# Fitting a helical minibinder to an XkdW family protein

The site on this XkdW family protein from Bacillaceae poses a mixed chemical problem. A loop rich in acidic residues and glycine lies beside hydrophobic side chains from nearby strands and helices. A binder has to cover the greasy surface while accommodating carboxylates and backbone groups that are costly to remove from water.

Target sequence: MNIALAIMQLFPNAKPMEDFLVMDEGEGQFIAEWHINAPIPTEEELEKAWEEYLANKSEPKPTPEEIIENLEQENEQLKEKIELIQQALDDLILSGGGL

Starting binder, 87 residues: SPKLYKLSKVEDMSYKDIAKFFKKVLKEDEKFYKENKKKMSKKEQKRFKNTLKKLKENIKELKDEELLMNILILADSLIVMKERVLQ

This is the structural model for those sequences.
Amino acid sequence: MNIALAIMQLFPNAKPMEDFLVMDEGEGQFIAEWHINAPIPTEEELEKAWEEYLANKSEPKPTPEEIIENLEQENEQLKEKIELIQQALDDLILSGGGL
Amino acid sequence: SPKLYKLSKVEDMSYKDIAKFFKKVLKEDEKFYKENKKKMSKKEQKRFKNTLKKLKENIKELKDEELLMNILILADSLIVMKERVLQ
Repeated sequence: MNIALAIMQLFPNAKPMEDFLVMDEGEGQFIAEWHINAPIPTEEELEKAWEEYLANKSEPKPTPEEIIENLEQENEQLKEKIELIQQALDDLILSGGGL
Repeated sequence: SPKLYKLSKVEDMSYKDIAKFFKKVLKEDEKFYKENKKKMSKKEQKRFKNTLKKLKENIKELKDEELLMNILILADSLIVMKERVLQ
């Protein structure tokens, strides 16, 4: 069971490491800090939430081909951004912007 | 830390890239242990070593959100443990 994911199932808007802190110092996970305006979940509530998380996790995943297409599209967007940044730097240098 | 969690969600890094990043983090934490273990009690040494072992295992097997969250928890716990050692 992942306690942080179980908490997020119970409190979908909670942010790990901000609204609560789960730690594992080598002997298992535990709630180290609790800042949510609600009672700390019991072990039974966490176990139920974890089972619900597992049930929801079974949704279809993108295929490897879909992942590759998304990465290629993102890579092209990054290349375009790099070119725009390079152009802006070149313009700044030519206008005497001082490095 | 919240930054590490956001990085895994927002930037769409592959799990292979995330594992490579955390292998570097692991190496730095292993070095910290070797250099600072004399400052730790035997209990703290055992906890630190066990946490490193778990981190290494989860990085090796990284394939889904559950294992990624385990890595984030373990890496953040090591940050807290190092802060305690340095005071």

Nothing was measured in a laboratory, and all structures and outcomes here come from computational prediction. In the starting model, the binder's fourth helix ran across the site, while its third helix met the target loop from Asp24 to Gly26. Each trial made one replacement in the current lead, meaning the best design up to that point.

## The fourth helix along the target loop

In the S77F variant, predicted recognition of the target was far poorer. Binder Ser77 had hydrogen-bonded to the backbone of target Asp24, and with phenylalanine there the complex could not be modelled with confidence. A large ring without a hydroxyl probably could neither fit so close to the backbone nor replace the bond.

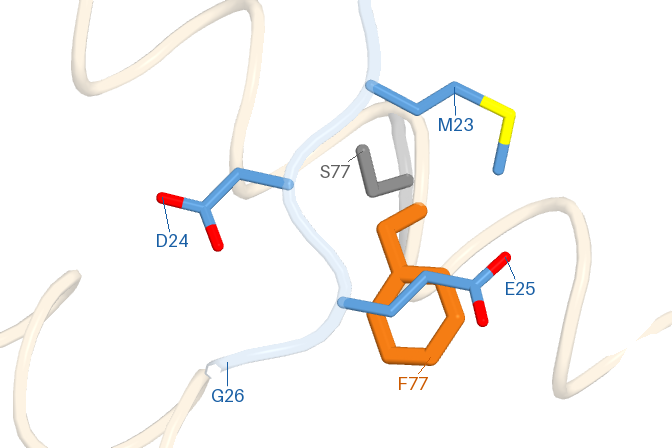
S77F is overlaid on the earlier pose near target Met23, Asp24, Glu25 and Gly26, with the old side chain gray, the new one orange and the target's residues blue. Here and below, any dashes link polar atoms that lie close in one sampled model; only those that persist from model to model count as bonds in the text.

Relative to the current lead, M81W made the predicted interaction neither stronger nor weaker. Tryptophan rested against target Glu25, as methionine had. Binder Lys6 and Leu7 picked up contacts with target Glu18 and Pro16, respectively, while binder Asn50 and Thr51 gave up some of their hold on the loop. The extra bulk brought no net benefit and was not kept.

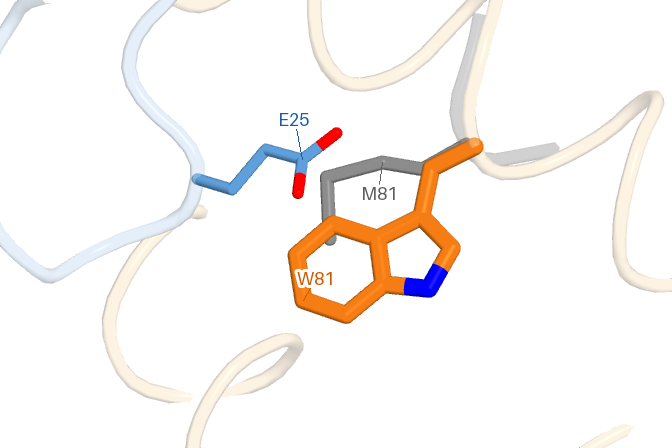
M81W is shown beside target Glu25.

With L74W, binding was expected to decrease relative to the current lead. Binder Leu74 had packed against target Asp24, and tryptophan kept that contact while adding a hydrogen bond to it. However, the binder shifted, breaking the salt bridge from its Lys54 to Asp24 and its Thr51 hydrogen bond to the target's Glu25 backbone. The new bond apparently did not make up for those it displaced.

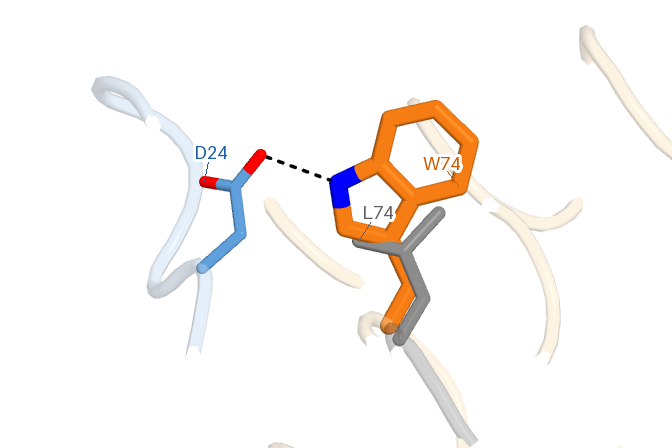
L74W is shown with target Asp24, the old binder overlaid on the new pose.

What N70S did was reduce predicted binding. Asparagine in the binder's fourth helix had hydrogen-bonded to target Asn2 and Gln29, whereas serine reached only Asn2. The pose moved, and binder Asp64 lost its salt bridge to target Lys57. Serine was probably too short to span the gap between the partners.

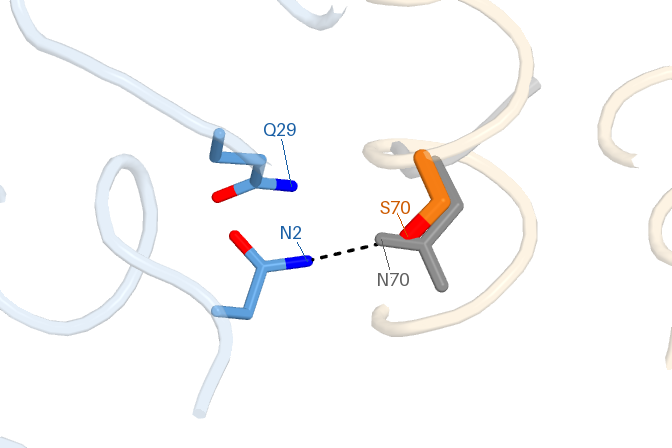
N70S is shown with target Asn2 and Gln29, the old binder overlaid on the new pose.

## The third helix and the acidic loop

The R47V variant probably bound far less strongly, according to the prediction. Arg47, on the binder's third helix, had formed a salt bridge with target Glu25, and the valine variant yielded no reliable pose. Valine has neither the reach nor the positive charge that presumably suited this acidic loop.

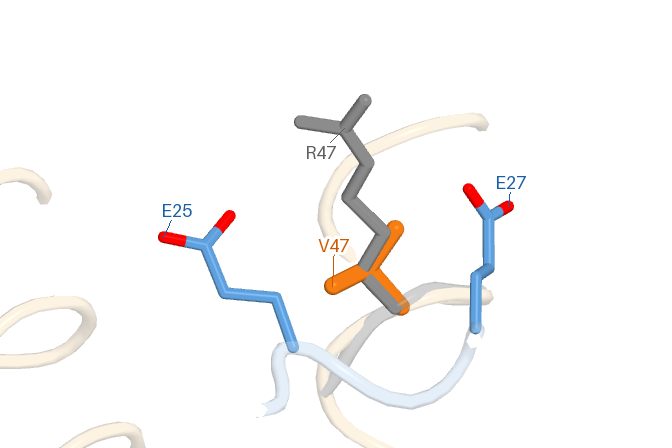
R47V is overlaid on the earlier pose near target Glu25 and Glu27.

The predicted binding call for T51D was a large loss. Binder Thr51 had hydrogen-bonded to the backbone of target Glu25 and Gly26, and with aspartate the binder's placement became uncertain. A likely explanation is that the replacement removed a hydrogen-bond donor while pushing negative charge toward an already acidic surface.

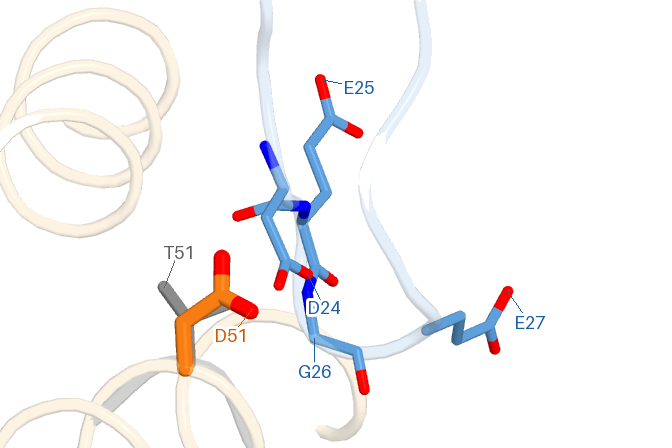
T51D is overlaid on the earlier pose near target Asp24, Glu25, Gly26 and Glu27.

## The binder's N-terminal region

In the K6L variant, predicted recognition of the target was intact. Neither lysine nor leucine at this binder loop position made a lasting contact with the target, so exchanging charge for hydrophobicity seemed to matter little. The current lead kept its lysine.

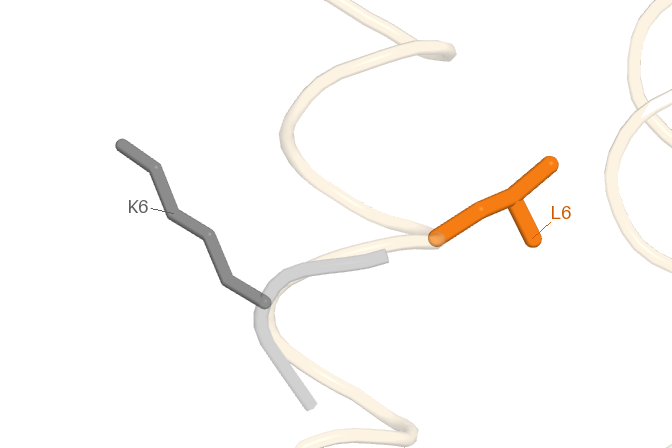
K6L is shown with the old binder overlaid on the new pose and no target residue near enough to draw.

Relative to the current lead, I18V made the predicted interaction stronger, and it was carried forward. Position 18 lies in the binder's second helix, where neither side chain steadily touched the target. Elsewhere, binder Leu7 settled against target Pro16, and binder Leu72 took over from Asp76 in packing against target Met17. Trimming a methyl group may have adjusted the binder's own packing, although the contacts do not show how.

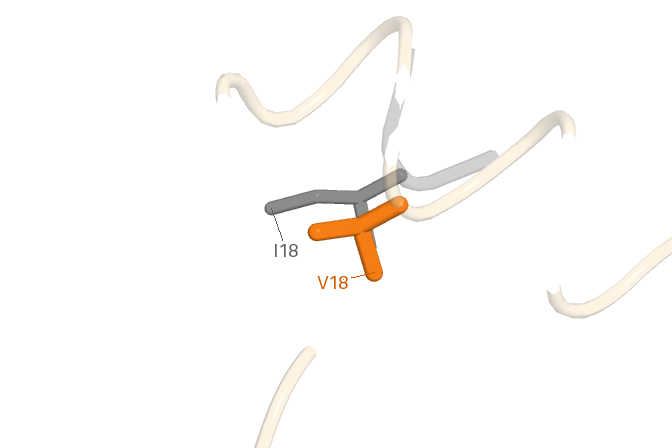
I18V is shown with no target residue near enough to draw.

Once K3P was introduced, binding was expected to fall below that of the current lead. Neither residue at this binder loop position had a steady target contact. Yet the pose shifted, the new packing by binder Leu7 and Leu72 disappeared, and binder Glu66 lost a salt bridge to target Lys57. Proline restricts backbone geometry, which may have repositioned the N-terminal segment.

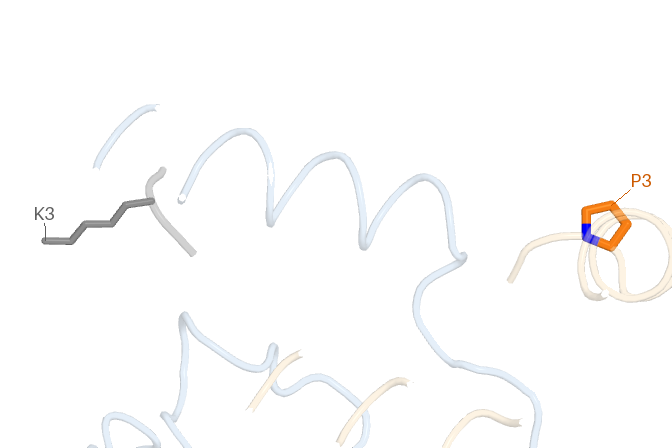
K3P is shown with the old binder overlaid on the new pose and no target residue near enough to draw.

## Around target Glu25 and Met17

M81L boosted predicted binding and joined I18V in the current lead. Leucine packed against target Glu25 just as methionine had, while salt bridges from binder Arg47 to target Glu27 and from binder Glu66 to target Lys57 were lost. These contacts do not explain the gain. Possibly a compact, less flexible side chain sat more comfortably against the glutamate's methylene groups.

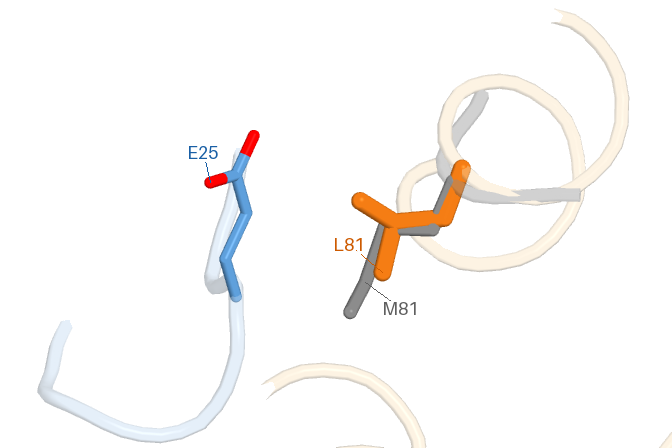
M81L is shown beside target Glu25.

The R47Q variant was predicted to bind far less strongly. Where binder Arg47 had paired with target Glu25, glutamine only grazed Glu25 and Gly26. The binder moved, and its Lys6 lost contact with target Glu18. Together with the valine result, this suggested that arginine's charge and length mattered, and that a neutral polar group could not stand in for them.

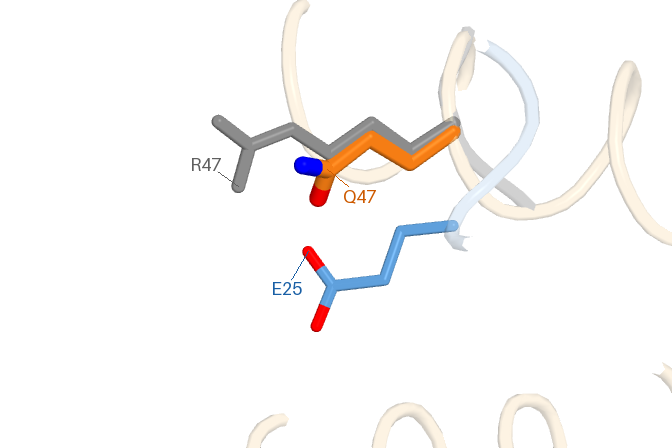
R47Q is shown with target Glu25, the old binder overlaid on the new pose.

The computed binding call for D76N was a gain, and the current lead became I18V/D76N/M81L. Aspartate and asparagine at this fourth-helix position each only brushed target Met17, so the contacts offer no explanation. Removing a negative charge beside a hydrophobic residue, on a generally acidic target, may have helped.

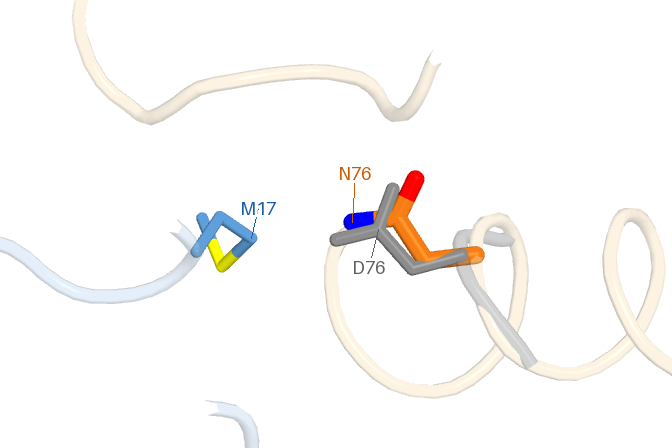
D76N is shown beside target Met17.

## Along the length of the fourth helix

In the S77W variant, modelled recognition of the target was much poorer. Tryptophan spread over target Met23, Asp24 and Glu25 but lacked serine's hydrogen bond to the Asp24 backbone. Binder Leu81 and Arg84 both lost their contacts with Glu25, although some new packing appeared elsewhere. The ring probably wedged the end of the helix away from the loop, a reminder that touching more residues need not mean a better fit.

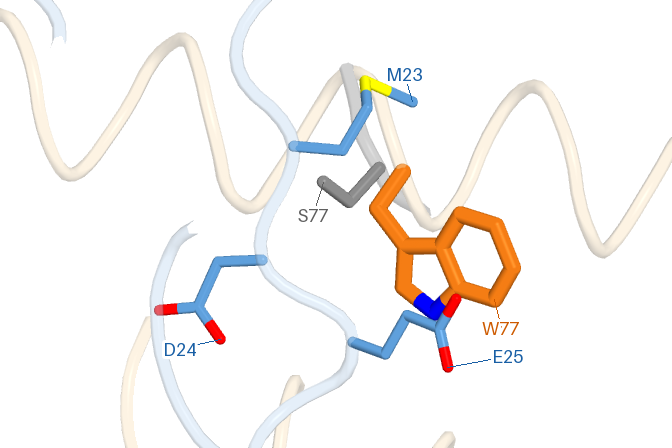
S77W is shown with target Met23, Asp24 and Glu25.

Relative to the current lead, N70D left the predicted interaction about as strong, and it was not adopted. Aspartate preserved the hydrogen bonds to target Asn2 and Gln29, while binder Glu66 gained contacts with target Leu5 and Lys57. Set beside the serine result, this suggested that reach and hydrogen bonding counted for more than charge here.

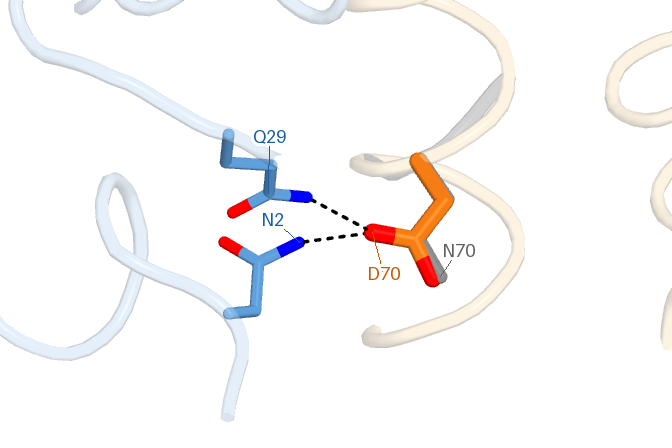
N70D is shown with target Asn2 and Gln29.

With E65L, binding was expected to drop sharply. Glu65, near the start of the binder's fourth helix, had lain against target Leu5 and hydrogen-bonded to target Tyr53. The leucine variant gave no trustworthy complex. Leucine could in principle supply the packing, so the missing carboxylate was the likelier cause.

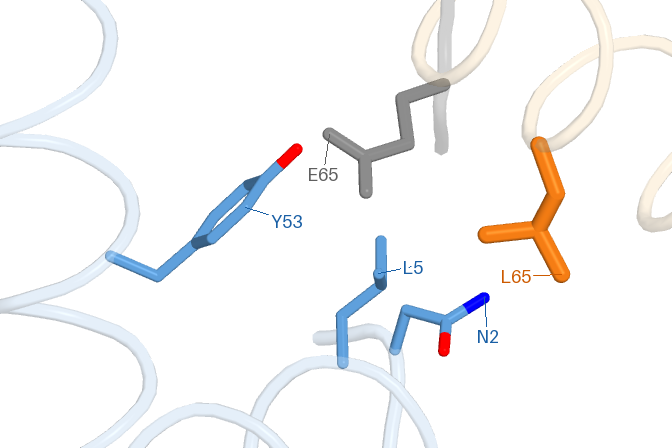
E65L is overlaid on the earlier pose near target Asn2, Leu5 and Tyr53.

I73T left predicted binding essentially as it was. Binder Ile73 had packed on target Val22, Met23 and Asp24, and the smaller threonine retained Val22 and Met23. Its similar branched shape apparently preserved enough of the fit despite the added hydroxyl. Isoleucine stayed in the current lead.

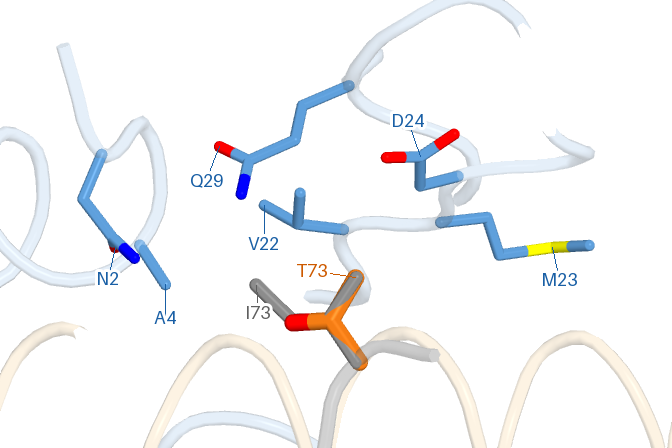
I73T is shown among target Asn2, Ala4, Val22, Met23, Asp24 and Gln29.

The S77N variant probably bound far less strongly, judging by the model. Like serine, asparagine hydrogen-bonded to the backbone of target Asp24, but it also pressed on Met23, Asp24 and Glu25, and binder Leu81 lost contact with Glu25. Keeping the bond was therefore not enough. Excess size was the simplest explanation shared with the phenylalanine and tryptophan results.

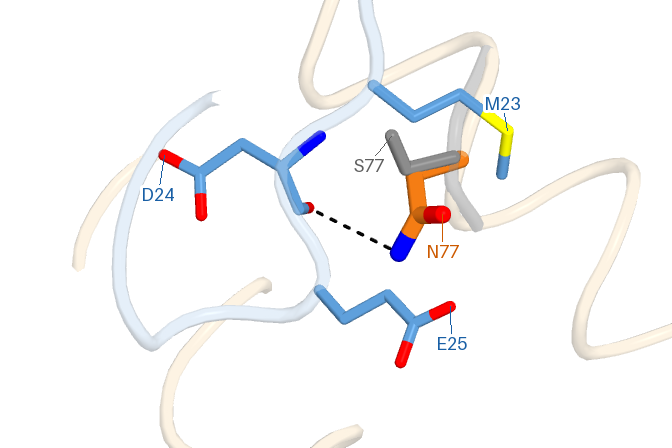
S77N is shown with target Met23, Asp24 and Glu25.

The binding call for E65I was a large predicted loss. As with leucine, no dependable pose emerged once glutamate's packing on target Leu5 and hydrogen bond to target Tyr53 were disturbed. That differently shaped hydrophobic residues fared alike strengthened the inference that this position needed its polar tip.

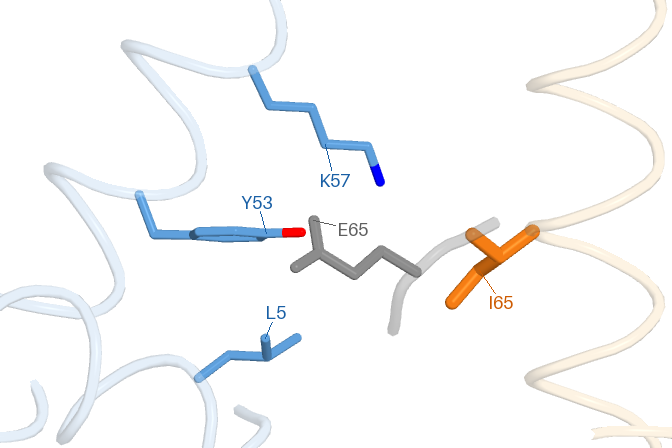
E65I is overlaid on the earlier pose near target Leu5, Tyr53 and Lys57.

In the L81V variant, predicted recognition of the target was unchanged, so leucine was retained. Valine still packed on target Glu25. Binder Arg47 gained contact with target Glu27, while binder Lys54 lost its packing on target Gly26. Either compact aliphatic residue appeared adequate at position 81.

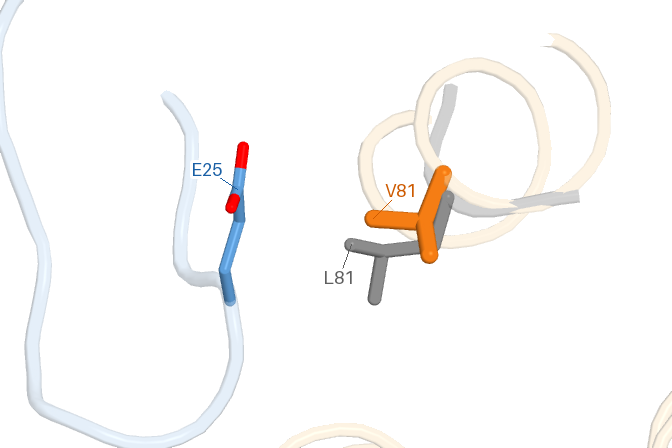
L81V is shown beside target Glu25.

## The complete interface

The best design overall was I18V/D76N/M81L. It had a confidently modelled interface and was predicted to bind far better than the starting binder.

Final sequence: SPKLYKLSKVEDMSYKDVAKFFKKVLKEDEKFYKENKKKMSKKEQKRFKNTLKKLKENIKELKDEELLMNILILANSLIVLKERVLQ

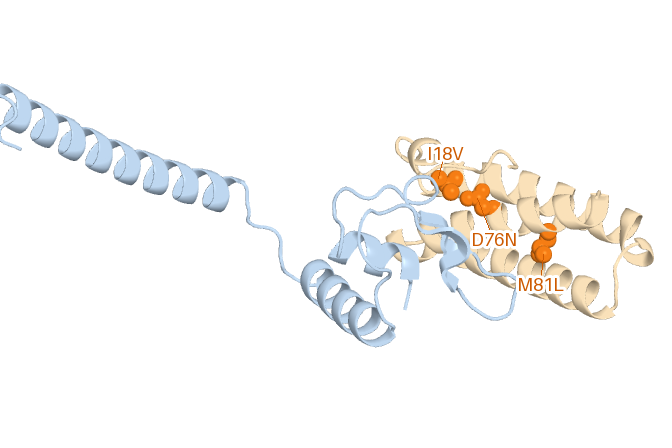
The whole final complex is shown with the target pale blue, the binder pale orange and the side chains that differ from the start as orange spheres.

## What this target wants from a binder

At the acidic loop, the predictions favor a close polar fit: a small serine at binder position 77 and a threonine at 51, both bonding to the target's backbone. They also favor arginine at 47, although it made no steady contact in the final model. Binder Lys54 and Arg84 supplied salt bridges to target Asp24 and Glu25, but were never replaced.

Along the fourth helix, the predictions favor glutamate at 65 for target Tyr53, and asparagine or aspartate at 70 for target Asn2 and Gln29. Moderate side chains suited the packing positions: isoleucine or threonine at 73, leucine at 74, and leucine or valine at 81. Binder Met69, Leu72 and Val80 added hydrophobic contacts whose importance went untested. Valine at 18 and asparagine at 76 were favored despite little or no direct contact.

The changes to avoid, on these predictions, are a larger residue at 77, tryptophan at 74, aspartate at 51, serine at 70, a neutral residue at 47, an aliphatic one at 65 and proline at 3.